The target is thiamine biosynthesis protein S from Bacillariophyta.

Target sequence: MKTFFLNGQEYNTEGNFTLLELLHYFNYDFNLLVIEHNYLIRKKQNWGQIFINNNDRIEIVTIVGGG

Starting nanobody, numbered sequentially along the chain: QVQLVESGGGLVQAGDSLRVSCAGSGFFESLSRKGWFRQAPGKEREFVASIINSVIFLYADSVRGRFTISRDNAESMMYLQMNSLKPEDTAVYYCAAANFTVGDSLLSPDYDYWGQGTQVTVSS

The predicted pose of the binder on its target:
């Protein structure tokens, strides 16, 4: 069983999944998102290749248009 | 259409264990967000635990390590195993379900379907 933190909230899972799959599980719209994973901004093209590890810290921020 | 029926509540002593069950009907299995809430006398309904897409689990801090949420999707059942019960756990326990909406707080009681609740009473 793994623990991860998403936007400050602790979650548990026995699943093995990527950042991209995490977005799917939480039903995020992929447009205009920034993911900070373990204090690093991860590019969208890499989300499908970055797996969630135990004690990972993830912040997902919706970018509101800078109008 | 979804109907939820809780069962398994009762009177127990502090330190005991108890399992409450939620039987879902209709398209309950297809709902992506399922969980347990509780309401103690004189308090607002509070989040206890949830399952997201049968894969990701979330617990309130007050129950983490003592309570375990689980499911049997083939039987359309969800369970809450409550160990090391304390008088503070005394409440009506409700199961709830909804589809997950972008930006939802899983802690929020904004769920679409609710059971009628089952009473859990923990005496000292």
């Amino acid at each position: 069983m793994k623990t991860f933190f998403l936007n400050g909230q602790e979650y548990n899972t026995e699943g093995n999944f990527t950042l991209l799959e995490l977005l799917h599980y939480f039903n995020y719209d992929f447009n205009l998102l920034v993911i900070e994973h373990n204090y690093l901004i991860r590019k969208k093209q890499n989300w499908g290749q970055i797996f969630i590890n135990n004690n990972d810290r993830i912040e997902i921020v919706t970018i509101v248009g800078g109008g | 259409q979804v109907q939820l029926v809780e069962s398994g509540g009762g009177l127990v002593q502090a330190g005991d264990s108890l399992r409450v069950s939620c039987a879902g009907s209709g398209f309950f299995e297809s709902l992506s967000r399922k969980g347990w809430f509780r309401q103690a006398p004189g308090k607002e309904r509070e989040f206890v635990a949830s399952i997201i897409n049968s894969v990701i689990f979330l617990y309130a801090d007050s129950v983490r390590g003592r309570f375990t949420i689980s499911r049997d999707n083939a039987e359309s059942m969800m369970y809450l195993q409550m160990n090391s019960l304390k008088p503070e756990d005394t409440a009506v326990y409700y199961c709830a379900a909804a589809n997950f909406t972008v930006g939802d707080s899983l802690l929020s009681p904004d769920y679409d379907y609710w059971g009628q609740g089952t009473q859990v009473t923990v005496s000292s």

All structures and outcomes here come from computational prediction, and none is a laboratory measurement.

The first mutant combines I52->Y and L58->F in the binder's CDR2 and is predicted to weaken binding greatly. Originally, I52 rests against target Y11 and F26, and L58 against target Q9 and Y11. The mutant cannot be placed reliably on the target, so crowding by the two new rings is only a guess.

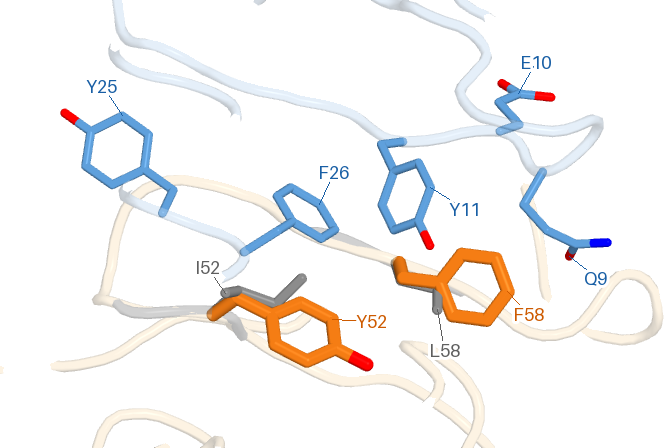
Binder mutations I52->Y and L58->F near target Q9, E10, Y11, Y25 and F26, with old side chains in gray, new ones in orange and target residues in blue. Only one of the repeated predictions is pictured each time, with dashes for its possible hydrogen bonds; a bond that most other predictions lack is treated as absent in the text.

With I52->M and L58->Y, the nanobody is expected to be a much weaker binder. M52 keeps target F26 but trades Y11 for Y25, while Y58 hydrogen bonds to target Q9 and adds contact with E10. Binder N53 loses its hydrogen bond to the target Y25 backbone, and binder V102 leaves target Y28, suggesting that the longer side chains disturb the wider fit.

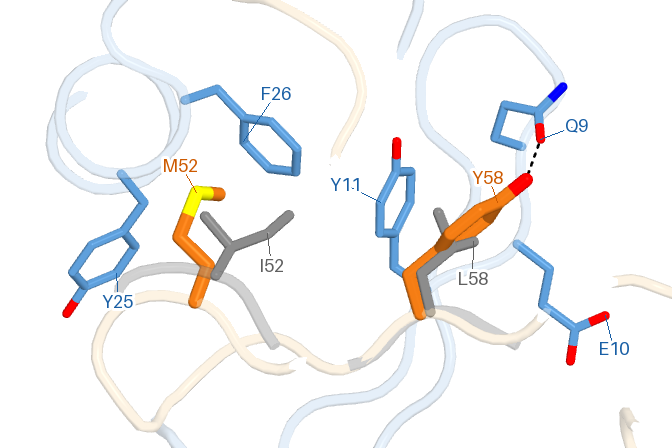
I52->M and L58->Y beside target Q9, E10, Y11, Y25 and F26.

Pairing R33->L in CDR1 with V55->I in CDR2 is predicted to strengthen binding. Position 33 has no lasting target contact in either form. I55 retains the backbone hydrogen bond to target T13 and the packing against Y25, but not the contact with F17. These contacts do not explain the gain. The mutant becomes the parent sequence, the design on which further mutations are made.

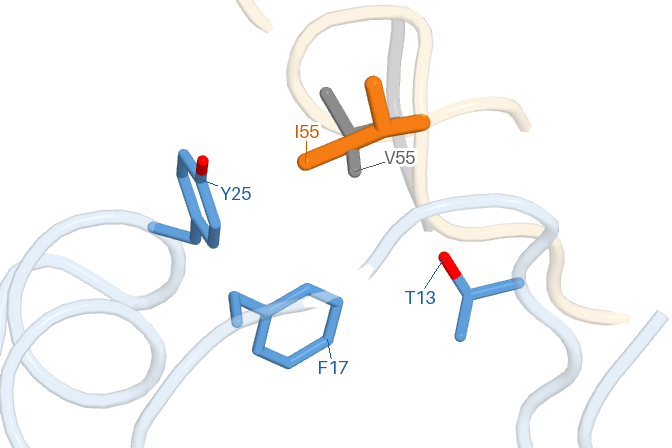
V55->I with target T13, F17 and Y25.

The CDR3 mutations F100->I and G103->P are predicted to be helpful. I100 preserves the contact with target F26 and the backbone hydrogen bond to N27, and also leans on N27. Where glycine made no stable contact, P103 lies against target F26 and Y28. Proline offers these rings a nonpolar surface and may stiffen the loop, although its effect is not isolated. Both mutations are carried forward.

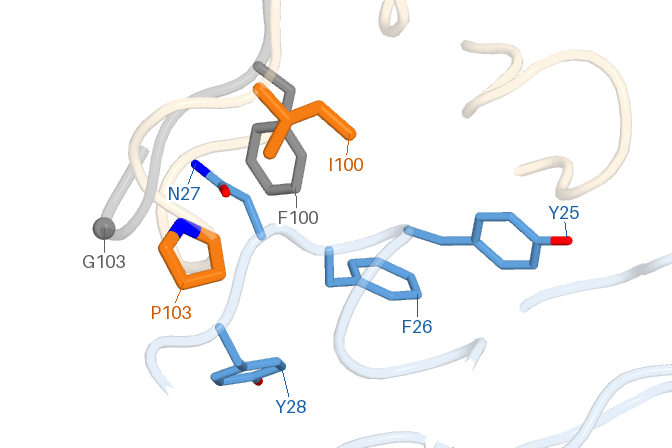
F100->I and G103->P near target Y25, F26, N27 and Y28.

In CDR2, N53->S with I56->T is predicted to weaken binding sharply. The shorter S53 no longer hydrogen bonds to the target Y25 backbone. I56 nestles among target F4, Y11, F17, Y25 and F26, whereas T56 loses F17 and F26 and hydrogen bonds to T13 and Y25. Those bonds, and a new backbone bond from binder I55 to target E14, apparently cannot make up for the losses. The parent sequence is retained.

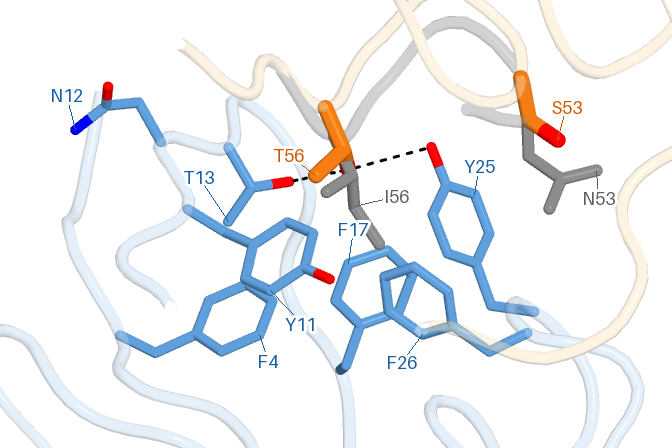
N53->S and I56->T with target F4, Y11, N12, T13, F17, Y25 and F26.

A mutant carrying N53->H in CDR2 and T101->V in CDR3 is expected to be a stronger binder. Like asparagine, H53 lies against target Y25 and hydrogen bonds to its backbone. T101 only grazed target N27, but the nonpolar V101 meets F26. This may contribute to the gain, even though binder I100 gives up its own F26 contact and its bond to N27. Both mutations enter the parent sequence.

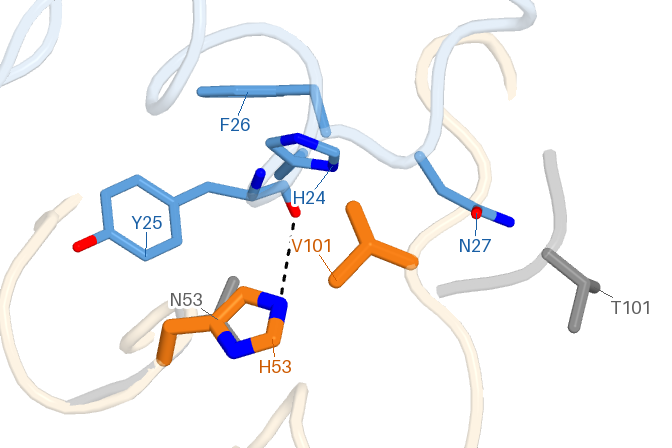
N53->H and T101->V beside target H24, Y25, F26 and N27.

Together, H53->Y and P103->L are predicted to be harmful. Y53 stays against target Y25 without the hydrogen bond to its backbone, and L103 touches target F26 and Y28 just as proline does. The missing bond is the visible difference, but it need not be the cause. Neither mutation is kept.

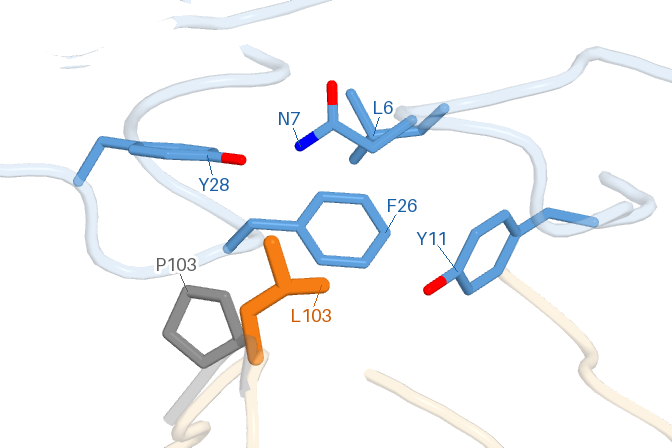
P103->L with target L6, N7, Y11, F26 and Y28.

Introducing I52->W and I55->E into CDR2 is predicted to be very harmful. The bulky W52 shifts from target Y11 to Y25 while keeping F26, and binder V101 loses F26. In the parent sequence, I55 now touches target F17 and forms a backbone bond with E14. E55 does neither, and its charge probably suits this aromatic surface poorly.

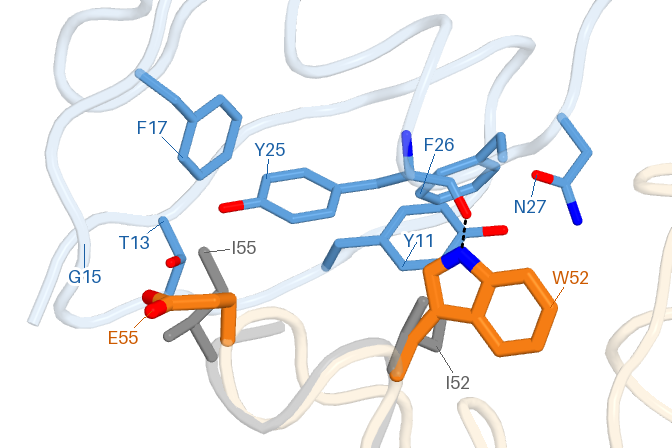
I52->W and I55->E near target Y11, T13, G15, F17, Y25, F26 and N27.

The neighboring mutations I56->L and F57->V give what is expected to be a far weaker binder. L56 remains in the target's aromatic cluster but loses Y11. V57 keeps the backbone pairing with target N12 while giving up phenylalanine's packing against M1, N12 and E14. Leucine is as hydrophobic as isoleucine, so any cost at position 56 probably reflects shape.

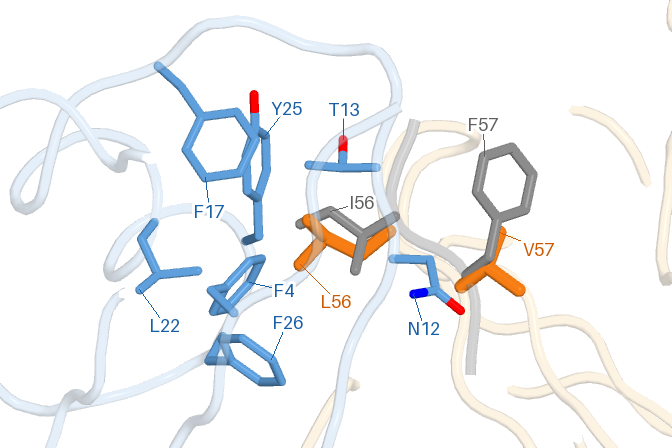
I56->L and F57->V with target F4, N12, T13, F17, L22, Y25 and F26.

Combining H53->F with F57->L leaves predicted binding about the same. F53 rests on target Y25 without the hydrogen bond. L57 holds the backbone pairing and side-chain contact with target N12 but loses M1 and E14. The lost interactions thus appear dispensable here, and the bond at position 53 is unlikely to explain the earlier tyrosine result by itself. The parent sequence stays unchanged.

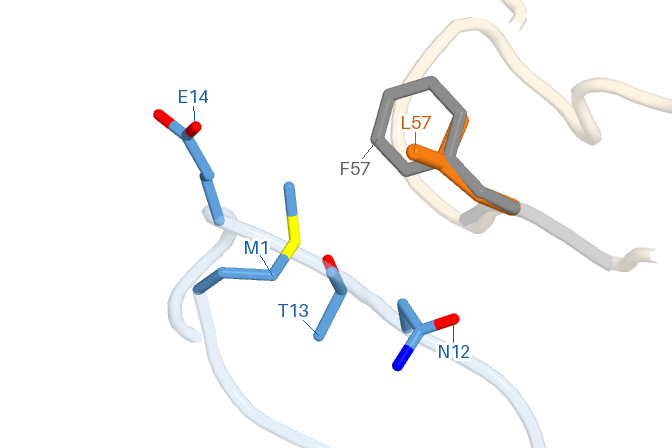
F57->L beside target M1, N12, T13 and E14.

When I56->L is paired with L58->T, binding is predicted to weaken greatly. L56 again loses target Y11. T58 keeps Y11 and hydrogen bonds to target Q9 and the E10 backbone, yet binder I52 loses target F26, F57 loses M1, and framework residue R64 loses its bond to N12. This second large drop with L56 suggests that isoleucine's branching fits the aromatic cluster better.

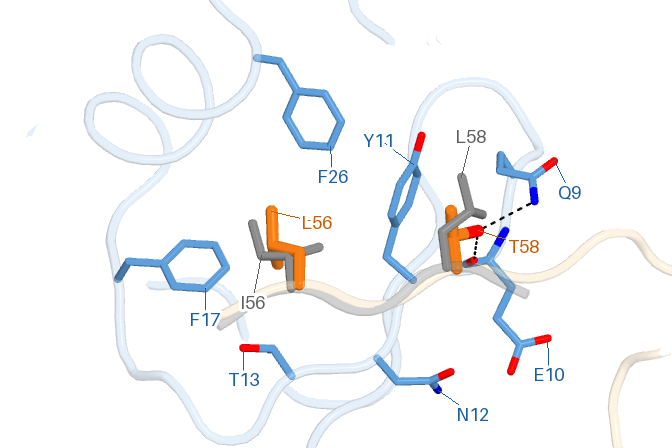
I56->L and L58->T with target Q9, E10, Y11, N12, T13, F17 and F26.

The mutations L31->M in CDR1 and H53->Q in CDR2 are predicted to be harmless, though without benefit. Neither residue at position 31 engages the target consistently. Glutamine, another hydrogen bond donor, reproduces histidine's bond and packing at target Y25. Binder P103 loses target F26 at no evident cost, and the mutant is not adopted.

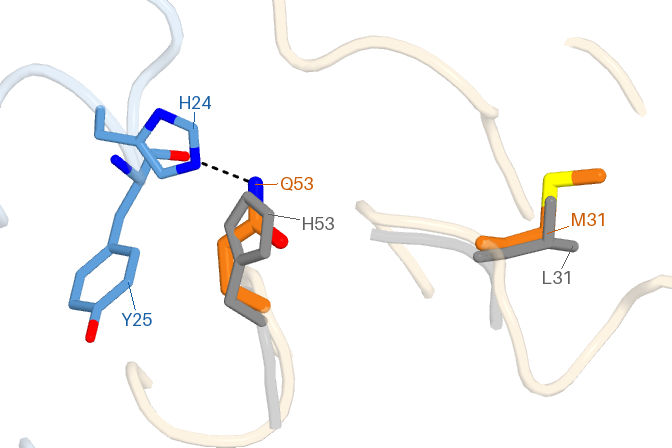
L31->M and H53->Q, with target H24 and Y25.

In CDR3, V102->S with L106->Q is expected to make little difference to binding. V102 has no regular contact in the parent sequence, and S102 only brushes target F26. L106 lies against target Y11 and F26, whereas Q106 keeps F26 and hydrogen bonds to Y11. This site seems to accept a polar side chain that finds a partner, but the parent sequence stands.

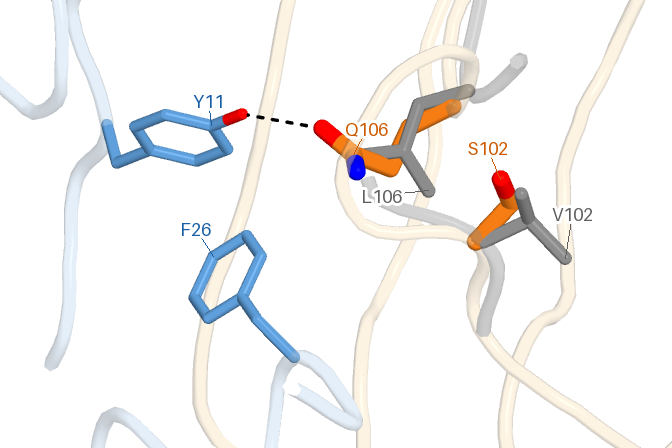
V102->S and L106->Q near target Y11 and F26.

The mutant with I52->Y and F57->W is expected to be a much weaker binder. Y52 leaves target Y11 for Y25 and hydrogen bonds to its backbone, while W57 keeps phenylalanine's contacts and adds target T13. Meanwhile, binder R64 loses its hydrogen bonds to target E10 and N12, and binder V101 loses F26. The larger rings may gain local contacts at the expense of the overall fit.

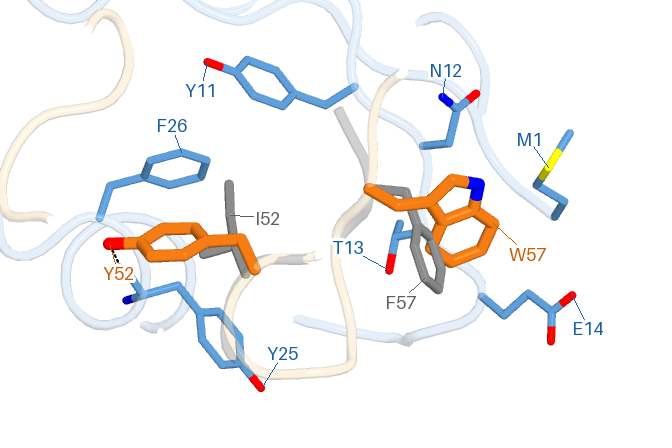
I52->Y and F57->W with target M1, Y11, N12, T13, E14, Y25 and F26.

Making L58->V in CDR2 and V101->T in CDR3 is predicted to have roughly no effect on binding. The smaller V58 still touches target Q9 and Y11. T101 exchanges packing on target F26 for a backbone hydrogen bond to N27, and binder I100 regains its own bond to N27. These may offset the losses, which include binder P103 leaving F26 and L106 leaving Y11. The mutations are not carried forward.

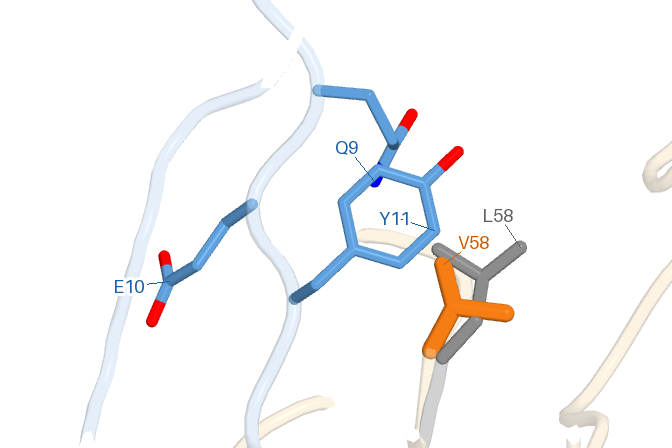
L58->V beside target Q9, E10 and Y11.

Together, I56->T in CDR2 and I100->L in CDR3 are predicted to weaken binding. Either residue at position 100 merely skims target N27. T56 again hydrogen bonds to target T13 and Y25, this time losing F4 as well as F17 and F26. A small polar residue in the aromatic cluster is the likelier cause.

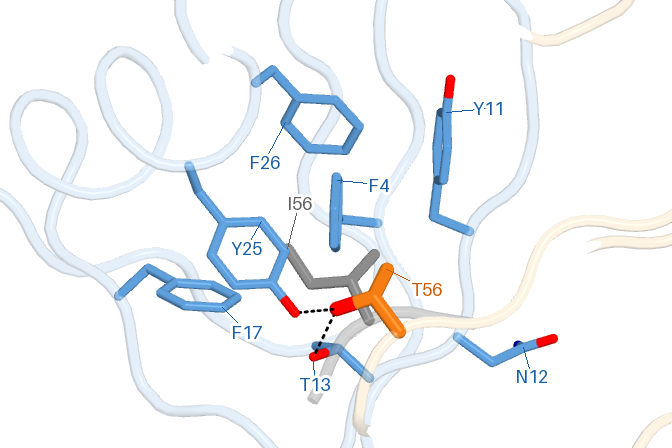
I56->T with target F4, Y11, N12, T13, F17, Y25 and F26.

With F57->L in CDR2 and P103->I in CDR3, the nanobody is expected to be neither a stronger nor a weaker binder. L57 again keeps target N12 while losing M1 and E14. I103 covers target F26 and Y28 and also reaches L6, so proline does not appear essential there. The parent sequence is kept.

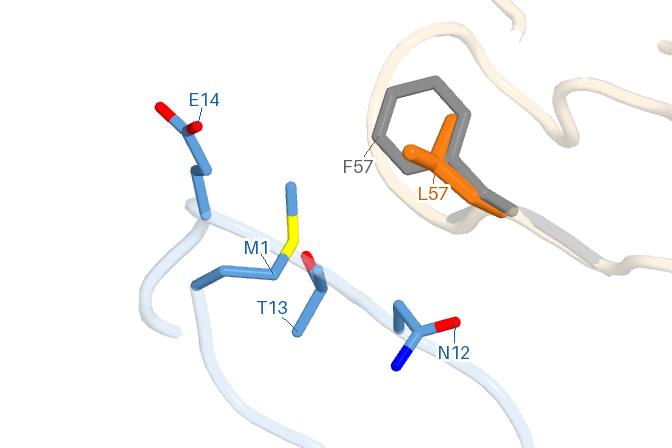
F57->L with target M1, N12, T13 and E14.

The best design overall carries R33->L, N53->H, V55->I, F100->I, T101->V and G103->P. It has a confidently modelled interface and is expected to be a much stronger binder than the starting nanobody.

Final sequence: QVQLVESGGGLVQAGDSLRVSCAGSGFFESLSLKGWFRQAPGKEREFVASIIHSIIFLYADSVRGRFTISRDNAESMMYLQMNSLKPEDTAVYYCAAANIVVPDSLLSPDYDYWGQGTQVTVSS

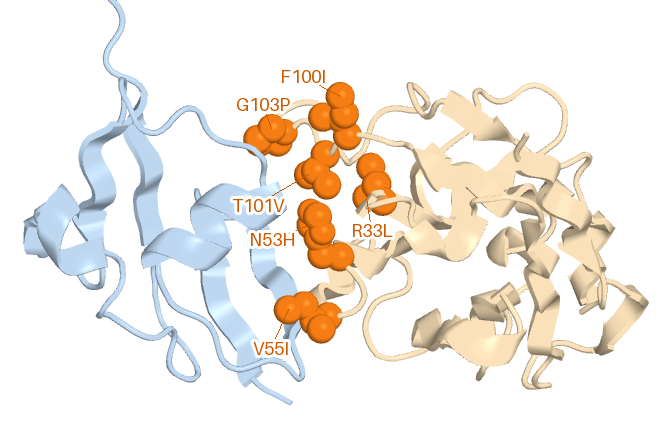
The final complex, with the target in pale blue, the binder in pale orange and side chains that differ from the start as orange spheres.

The predictions favor a binder whose CDR2 fits closely against the target's aromatic residues, with I56 among F4, Y11, F17, Y25 and F26, and I52 against Y11 and F26. Every replacement at these two binder positions accompanies weaker predicted binding, although always alongside a second mutation. The backbone at binder positions 55 and 57 hydrogen bonds to target N12, T13 and E14, and framework R64 forms a salt bridge with target E10.

Around this core, the predictions favor isoleucine at binder position 55, phenylalanine or leucine at 57, and leucine or valine at 58. Position 53 accepts histidine, glutamine or phenylalanine against target Y25. In CDR3, proline or isoleucine at 103 suits target F26 and Y28, while 101 and 106 tolerate either nonpolar or hydrogen-bonding residues. The changes to avoid are longer or aromatic side chains at 52, threonine or even leucine at 56, and, less certainly, a negative charge at 55 or a ring at 58. New hydrogen bonds do not appear to compensate for disturbed packing in the core.